Researcher: The target is a DUF302 domain-containing protein from Haliscomenobacter.

Target sequence: MLKLFMCLLSVVLLGNKSCNSGALGDFVNLLKTSDKVELFVVEAFPTAAQEQTLDATYVADYKVSEFIPTDPAEATALTFAAVDVKNFDLINVKNCPFMAKYALRFSKGKDRVTMVISPAACGKARMIFASGAKEKNLELTPENSLEAAIQKIVSKQAIVK

Starting binder: NFFPNYSPEIQELLEEHREFLKEQGYSDEDFEEFVREVQPAGSDDPDDIRFMFLLFVADKRQQ

The predicted pose of the binder on its target:
């Protein structure tokens, strides 16, 4: 506990060159300690950078068609689902196209992790650490709690409107 | 014992990950690379280690 606290303090004071934190550990820590979770409806395919316009909003190069508000309990549920290994398939890779529908953006200060979701039946996620970072391509399990948490929020929003 | 300072639960988990990498055709050097990622994180939480392993495997598939 104290060593982790000292490492976190060193990161703040020394920038990116901290206490030899591994990049994977930084990913997990940002997700678990994020102070903001945003849910977006996005277009199926990314927009090339030169085609993007100032009058539209983009998340991980995907054009946003809708921002879906979340309350603190919903944000917590999304965070828990996003780091739950049961939602991801370690062995099988589905041979189907990635067609996005949702994006989740987890923030802590200026640091961000984005998960772009291609829902069932071709359940996949692209996980992108802040600006220009290497992406991680993940397989979602059938009936995963991450898509379930998203759908619960989306269904609530339709009722309220 | 490669992991003398880890709890028995974490030692068993790391051996499972080593065996998984071996079954997928990866080397002990790849496993040692993973362990180097886990150690600096300072986590003794098995779920954090499992999620880091998921991300590690995703990276290896892209190589």
């Amino acid at each position: 506990m104290l060593k982790l606290f000292m490492c976190l303090l060193s990161v703040v004071l020394l920038g990116n060159k901290s206490c030899n934190s591994g990049a994977l550990g930084d990913f997990v820590n940002l997700l678990k300690t994020s102070d903001k979770v945003e849910l977006f409806v996005v277009e199926a395919f990314p927009t090339a950078a030169q085609e993007q316009t100032l009058d539209a909003t983009y998340v991980a190069d995907y054009k946003v068609s809708e921002f879906i508000p979340t309350d603190p309990a919903e944000a917590t549920a999304l965070t828990f689902a996003a780091v739950d290994v049961k939602n991801f398939d370690l062995i099988n890779v589905k041979n189907c196209p990635f067609m996005a529908k949702y994006a989740l953006r987890f923030s802590k200060g200026k640091d961000r992790v984005t998960m772009v979701i291609s829902p069932a039946a071709c359940g996949k996620a692209r996980m992108i650490f802040a600006s220009g970072a290497k992406e991680k391509n993940l397989e979602l399990t059938p009936e995963n709690s991450l898509e379930a948490a998203i759908q619960k929020i989306v269904s609530k929003q339709a009722i309220v409107k | 014992n490669f992991f003398p300072n880890y709890s028995p639960e974490i030692q068993e988990l790391l051996e499972e990950h080593r065996e998984f990498l071996k079954e997928q055709g990866y080397s002990d050097e790849d496993f040692e690379e993973f362990v180097r990622e886990v150690q600096p994180a300072g986590s003794d939480d098995p779920d954090d280690i499992r999620f880091m392993f998921l991300l590690f495997v995703a990276d290896k598939r892209q190589q």

Modeller: All structures and binding outcomes here are computed predictions, and none has been measured.

Researcher: The first round makes R50E+A58V in the binder. What happens?

Modeller: Arg50 rests against target Val85, while Ala58, also in helix 3, grazes target Asn137 and Leu138. Predicted binding is essentially unchanged, so the starting design stays. Glu50 keeps the Val85 contact, suggesting it needs no positive charge. Val58 meets target Lys136 and Leu138, and binder Gln62 gains hydrogen bonds to target Asn137, without evident benefit.

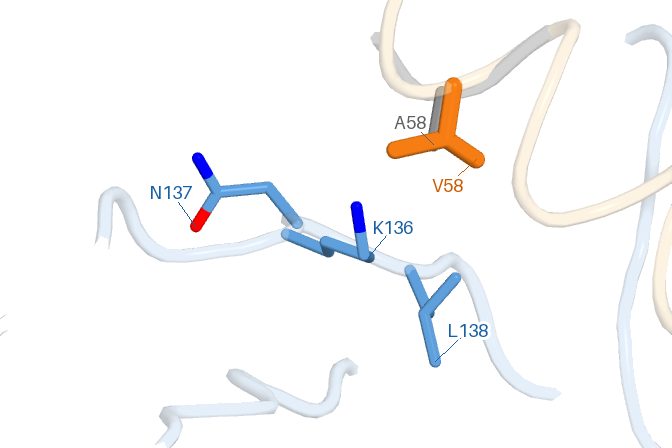
A58V beside target Lys136, Asn137 and Leu138, with the old side chain gray, the new one orange and target residues blue. Throughout, dashed lines are the polar contacts of just the one model drawn; some don't hold up in repeat predictions, and the text doesn't count them.

Researcher: What about D47I+R61M?

Modeller: In helix 3, Asp47 skims target Val85, and Arg61 hydrogen-bonds to the backbone of target Leu90 and Ile91 while touching Val93. The pair ranks far worse and is dropped. Ile47 finds no steady partner, and Met61 only brushes Leu90. Methionine cannot donate arginine's hydrogen bonds, a plausible cause, though Ile47 may contribute.

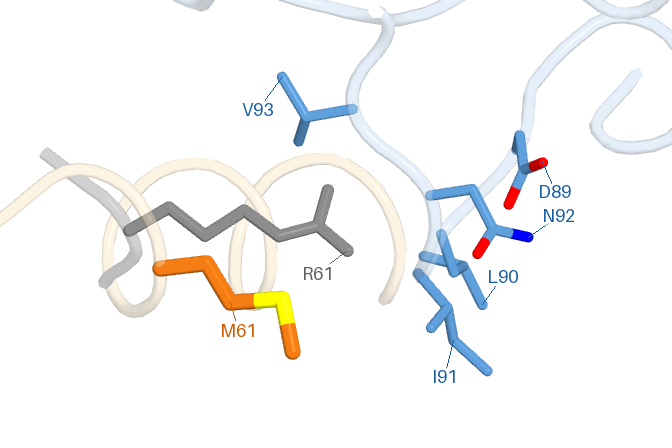
R61M beside the target loop from Asp89 to Val93.

Researcher: And V57T+A58L?

Modeller: Val57 lies against target Leu90, and Ala58 just reaches target Asn137 and Leu138. The modelled interface deteriorates sharply, and neither is kept. Leu58 contacts Leu138, but Leu90 loses touch with binder Thr57, Phe20 and Phe53. The bulkier leucine may shift the helix, or polar threonine may suit this hydrophobic patch poorly.

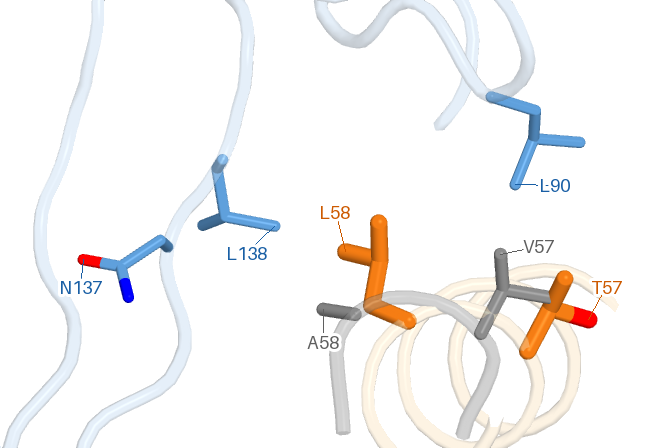
V57T+A58L with target Leu90, Asn137 and Leu138.

Researcher: How does F51M+L54V fare?

Modeller: Phe51, in helix 3, fills a hydrophobic pocket of target Val28, Leu31, Val83, Val85, Phe88 and Met127. Leu54 touches target Phe88, Leu90 and Leu138. This design is predicted to bind better and becomes the best design so far.

Met51 keeps the three valines and Phe88, while Val54 covers Val85, Phe88 and Leu90. Binder Met52 now reaches target Gly25, and binder Arg61 shifts its hydrogen bonding to the backbone of target Asp89. Smaller hydrophobic side chains may let the helix settle more comfortably, but neither replacement can be credited alone.

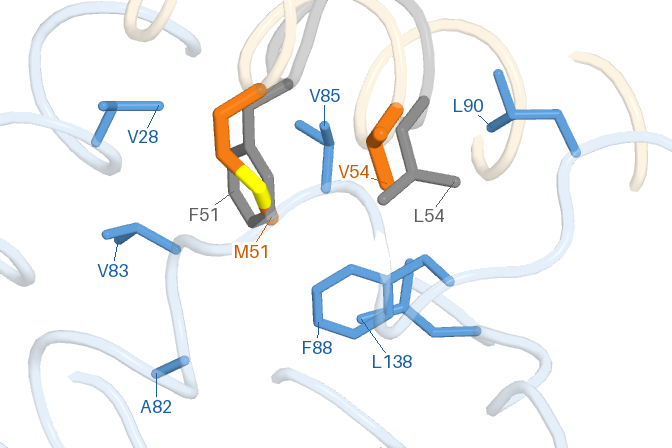
F51M+L54V among target Val28, Val83, Val85, Phe88 and Leu90.

Researcher: From there, what does M51Y+L55Y do?

Modeller: Met51 occupies that pocket, and Leu55 touches target Leu24, Met127 and Lys136. Predicted binding is reduced, so both originals stay. Tyr51 adds target Leu31 and a hydrogen bond to the Ala82 backbone, and Tyr55 adds target Phe27, Val28 and Leu138. Crowding or the burial of polar hydroxyls may outweigh these extra contacts.

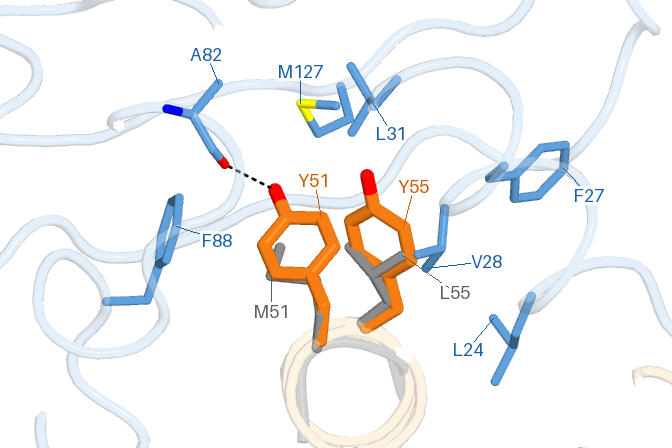
M51Y+L55Y among target Leu24, Phe27, Val28, Leu31 and Ala82.

Researcher: What comes of F20Y+A58H?

Modeller: Phe20, in helix 1, covers target Leu90 and Ile91, and Ala58 lightly touches target Lys136, Asn137 and Leu138. The design ranks far worse and is discarded. Tyr20 hydrogen-bonds to the Leu90 backbone but leaves Ile91. His58 bonds to the backbone of target Asp89 and Glu139, while binder Arg50 and Leu55 lose target Val85 and Lys136, respectively. Accommodating the new polar groups may disturb the surrounding packing.

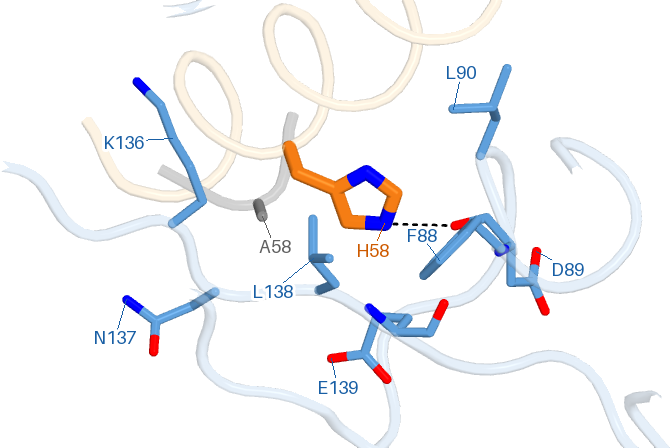
A58H with target Asp89, Leu138 and Glu139.

Researcher: And the pair R50E+D59N?

Modeller: Arg50 touches target Val85, and Asp59, in helix 3, forms a salt bridge with target Lys136. The pair is predicted to weaken binding and is left out. Glu50 retains Val85, while Asn59 hydrogen-bonds to Lys136 without the charge pairing. Since R50E was tolerated in another combination, the lost salt bridge is the likelier cause.

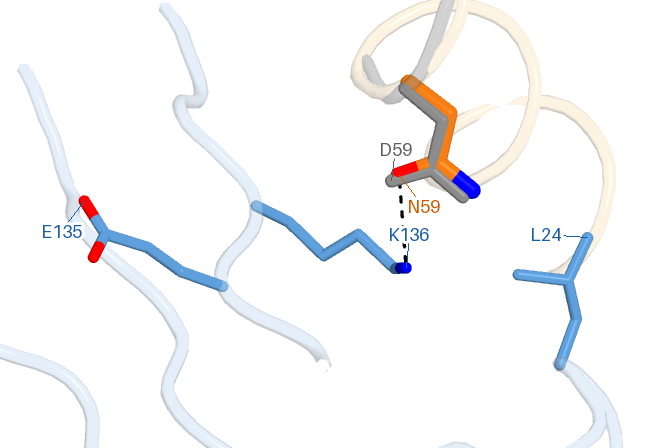
D59N near target Glu135 and Lys136.

Researcher: What does Q39R+Q62S change?

Modeller: Gln39, in helix 2, grazes target Lys17, and Gln62, near the binder's end, hydrogen-bonds to the backbone of target Glu135 and Asn137. The ranking is about the same, and neither is adopted. Neither new residue holds a steady contact, so Gln62's bonds appear dispensable, perhaps because water can replace them.

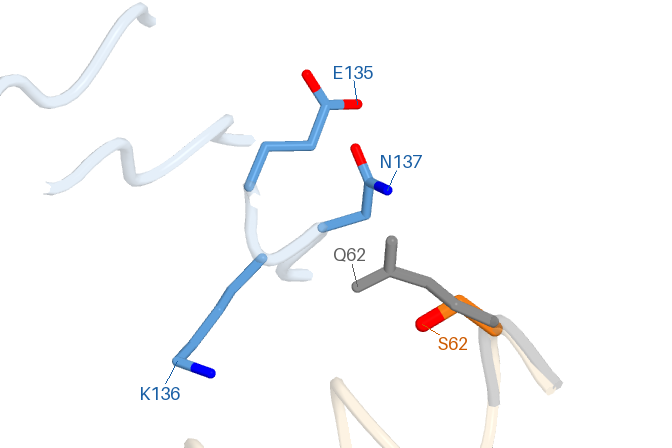
Q62S beside target Glu135, Lys136 and Asn137.

Researcher: How about P40A+V57A?

Modeller: Pro40, in helix 2, sits against target Lys17, Ser21 and Gly22, and Val57 against target Leu90. Predicted binding holds level, leaving the best design so far in place. Ala40 only skims Gly22, and Ala57 only skims Leu90. Those side chains may contribute little, or the two effects may cancel.

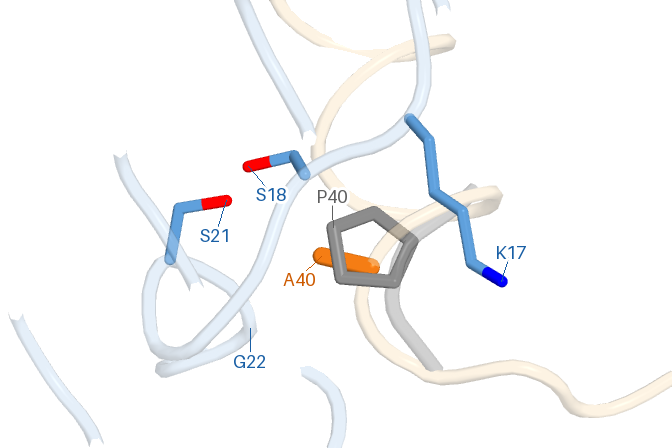
P40A near target Lys17, Ser18, Ser21 and Gly22.

Researcher: And if the combination is P40A+F56H?

Modeller: Pro40 has those same partners, and Phe56, in helix 3, leans on target Leu24. The modelled interface improves, making this the best design so far. Ala40 touches target Ser21, His56 keeps Leu24, and binder Glu37 gains a hydrogen bond to the backbone of target Gly22. Removing proline may relax helix 2, and histidine may suit a partly exposed site. The previous round hints that His56 matters, but it also changed Val57, so credit stays with the pair.

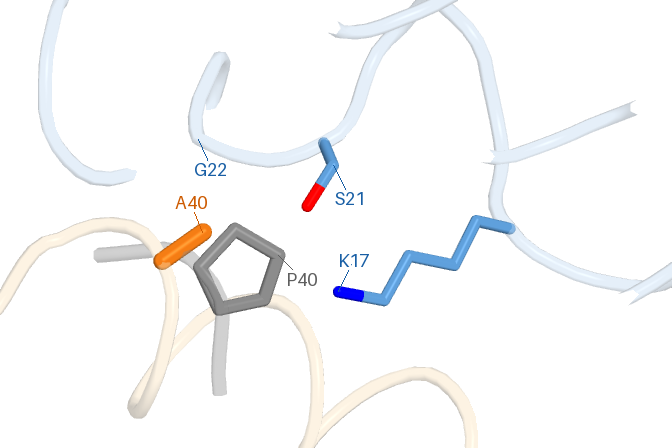
P40A with target Lys17, Ser21 and Gly22.

Researcher: What follows from E37A+R61G?

Modeller: Glu37, in helix 2, hydrogen-bonds to the backbone of target Gly22, Ala23 and Leu24. Arg61 bonds to the backbone of target Asp89 and Asn137 and touches Val93. This ranks worse and is set aside. Ala37 retains only Leu24 packing, and Gly61 has no steady contact. A carboxylate suits the free backbone NH groups at the start of a target helix, so its removal probably costs something, as may losing arginine's bonds.

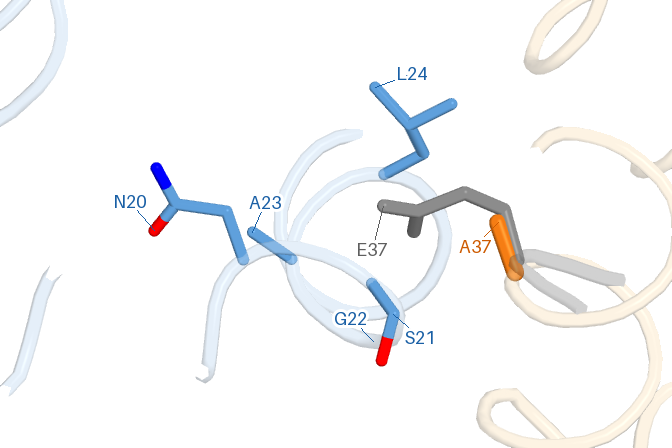
E37A beside the target stretch from Asn20 to Leu24.

Researcher: What happens with M51W+D59K?

Modeller: Met51 nestles among target Val28, Val83, Val85 and Phe88, and Asp59 pairs with target Lys136. Predicted binding is greatly reduced, and the pair is rejected. The binder cannot be placed reliably, so there are no new contacts to interpret. Tryptophan may overfill the pocket, and Lys59 may repel Lys136.

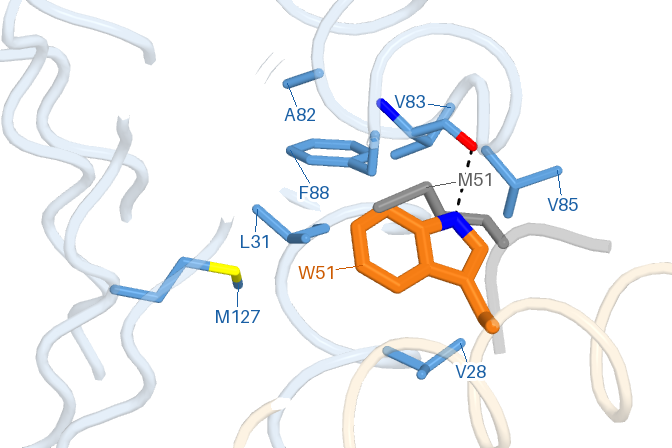
M51W with target Val28, Val83, Val85 and Phe88.

Researcher: And M51L+Q62S?

Modeller: Met51 starts in the same pocket, and Gln62 now rests on target Asn137. The design ranks about the same, so nothing is carried forward. Leu51 keeps the three valines but loses Phe88, and Ser62 has no lasting contact. The pocket seems to accept another medium-sized hydrophobic side chain.

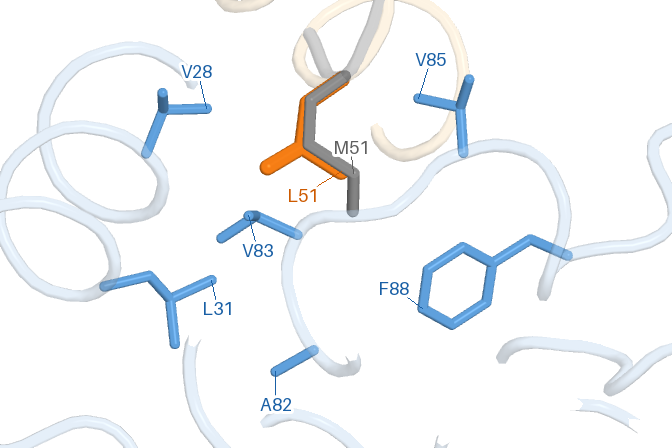
M51L among target Val28, Val83, Val85 and Phe88.

Researcher: Where does F20D+A58P lead?

Modeller: Phe20 covers target Leu90 and Ile91, and Ala58 skims target Lys136 through Leu138. The variant is predicted to bind far worse and is dropped. Neither new residue holds a target contact, and binder Glu37 loses its bond to target Gly22. Aspartate is a poor match for a hydrophobic patch, and proline probably distorts helix 3; either could be responsible.

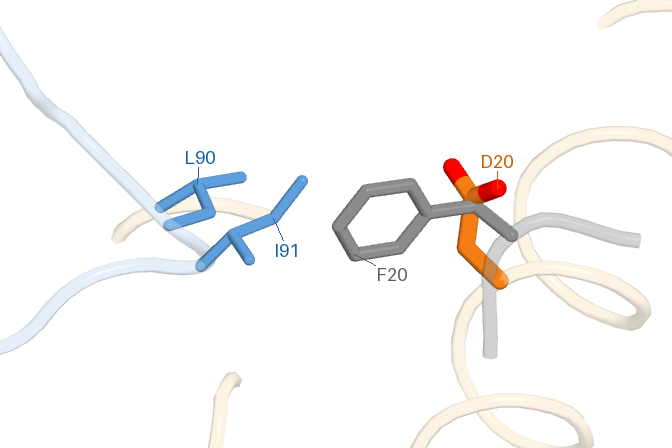
F20D beside target Leu90 and Ile91.

Researcher: What of E19A+D45E?

Modeller: Glu19, in helix 1, has no steady target partner, and Asp45, in a loop, forms a salt bridge with target Lys32. Predicted binding is effectively unchanged, and neither is retained. Neither Ala19 nor Glu45 engages the target steadily. That bridge seems expendable, perhaps because binder Asp48 also pairs with Lys32.

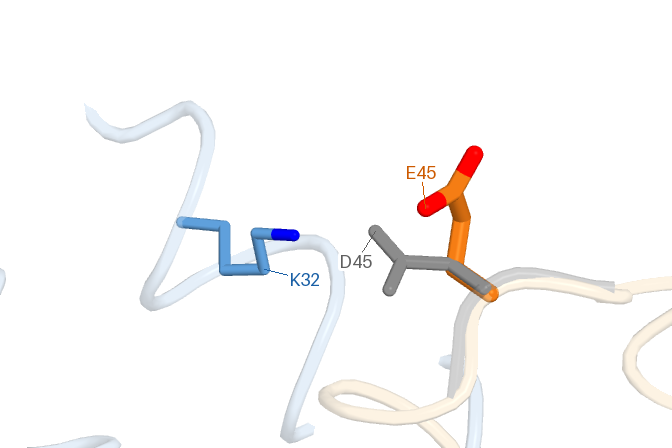
D45E near target Lys32.

Researcher: How does E37G+M52V compare?

Modeller: Glu37 bonds to the target backbone from Gly22 to Leu24, and Met52, in helix 3, lies over target Leu24 and Gly25. The modelled interface deteriorates greatly, so both stay as they were. Gly37 merely brushes target Ser21, and Val52 reaches only Leu24. The missing hydrogen bonds probably matter, and both new residues favor helices less than those they replace.

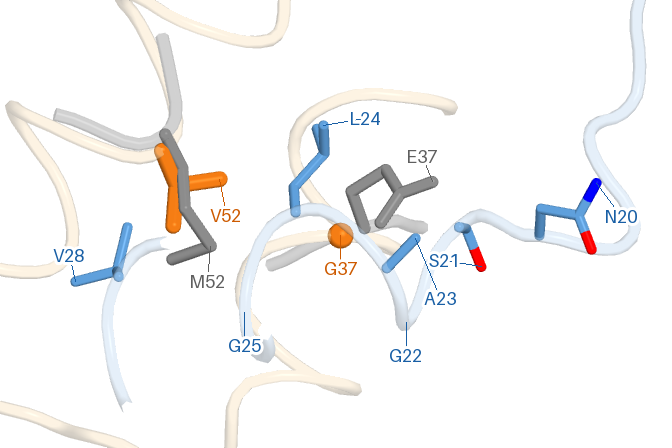
E37G+M52V with the target stretch from Ser21 to Gly25.

Researcher: And D59Y+R61M?

Modeller: Asp59 pairs with target Lys136, and Arg61 bonds to the backbone of target Asp89 and Asn137. The design ranks worse and is not kept. Tyr59 hardly reaches Lys136, while Met61 lies against target Leu90, Ile91 and Val93. That hydrophobic contact apparently cannot make up for the lost salt bridge and hydrogen bonds.

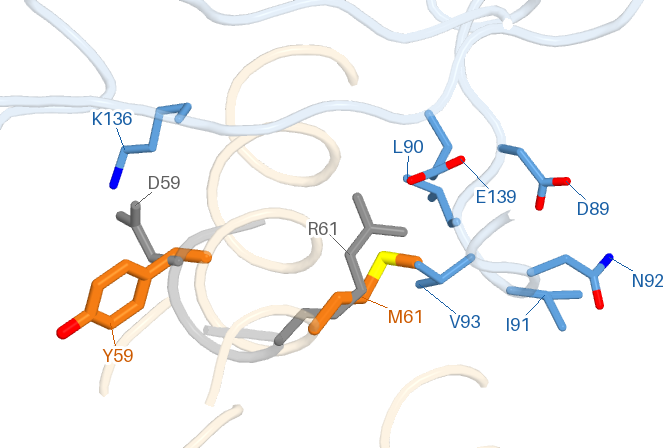
D59Y+R61M with target Asp89, Leu90, Ile91, Val93 and Lys136.

Researcher: Which design is best overall?

Modeller: The one carrying P40A+F51M+L54V+F56H. It ranks far better than the start, and its interface is predicted with confidence.

Final binder: NFFPNYSPEIQELLEEHREFLKEQGYSDEDFEEFVREVQAAGSDDPDDIRMMFVLHVADKRQQ

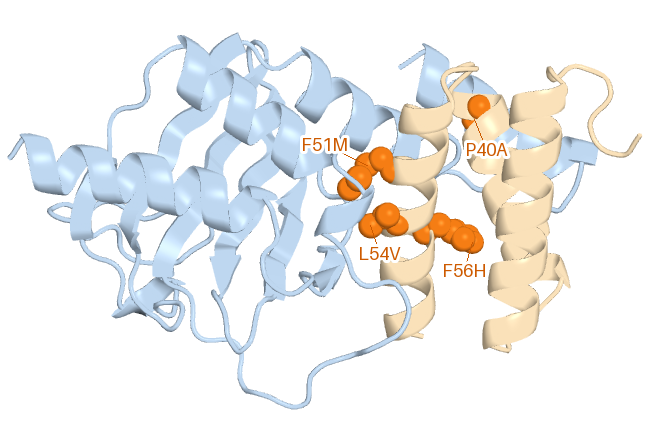
The final complex, with the target pale blue, the binder pale orange and the side chains that differ from the start as orange spheres.

Researcher: So what does this target want from a binder?

Modeller: Replacements came in pairs, so the preferences of single positions are inferences. The predictions favor a hydrophobic face of modest bulk on binder helix 3: methionine or leucine at 51 for the pocket around target Val28, Val83 and Val85, valine at 54 against target Phe88 and Leu90, methionine at 52, leucine at 55, and alanine or valine at 58. Binder Phe20 covers target Leu90 and Ile91, and binder Ala40 and His56 are favored together.

Around that face, they favor binder Glu37 for the target backbone at Gly22 to Leu24, Asp59 for the charge of target Lys136, and Arg61 for target backbone carbonyls. Binder positions 45, 50 and 62 look more forgiving. The predictions argue against tyrosine or tryptophan at 51, bulky residues or proline at 58, added polarity at 20, and giving up the charged side chains at 37, 59 and 61, even in exchange for more hydrophobic contact.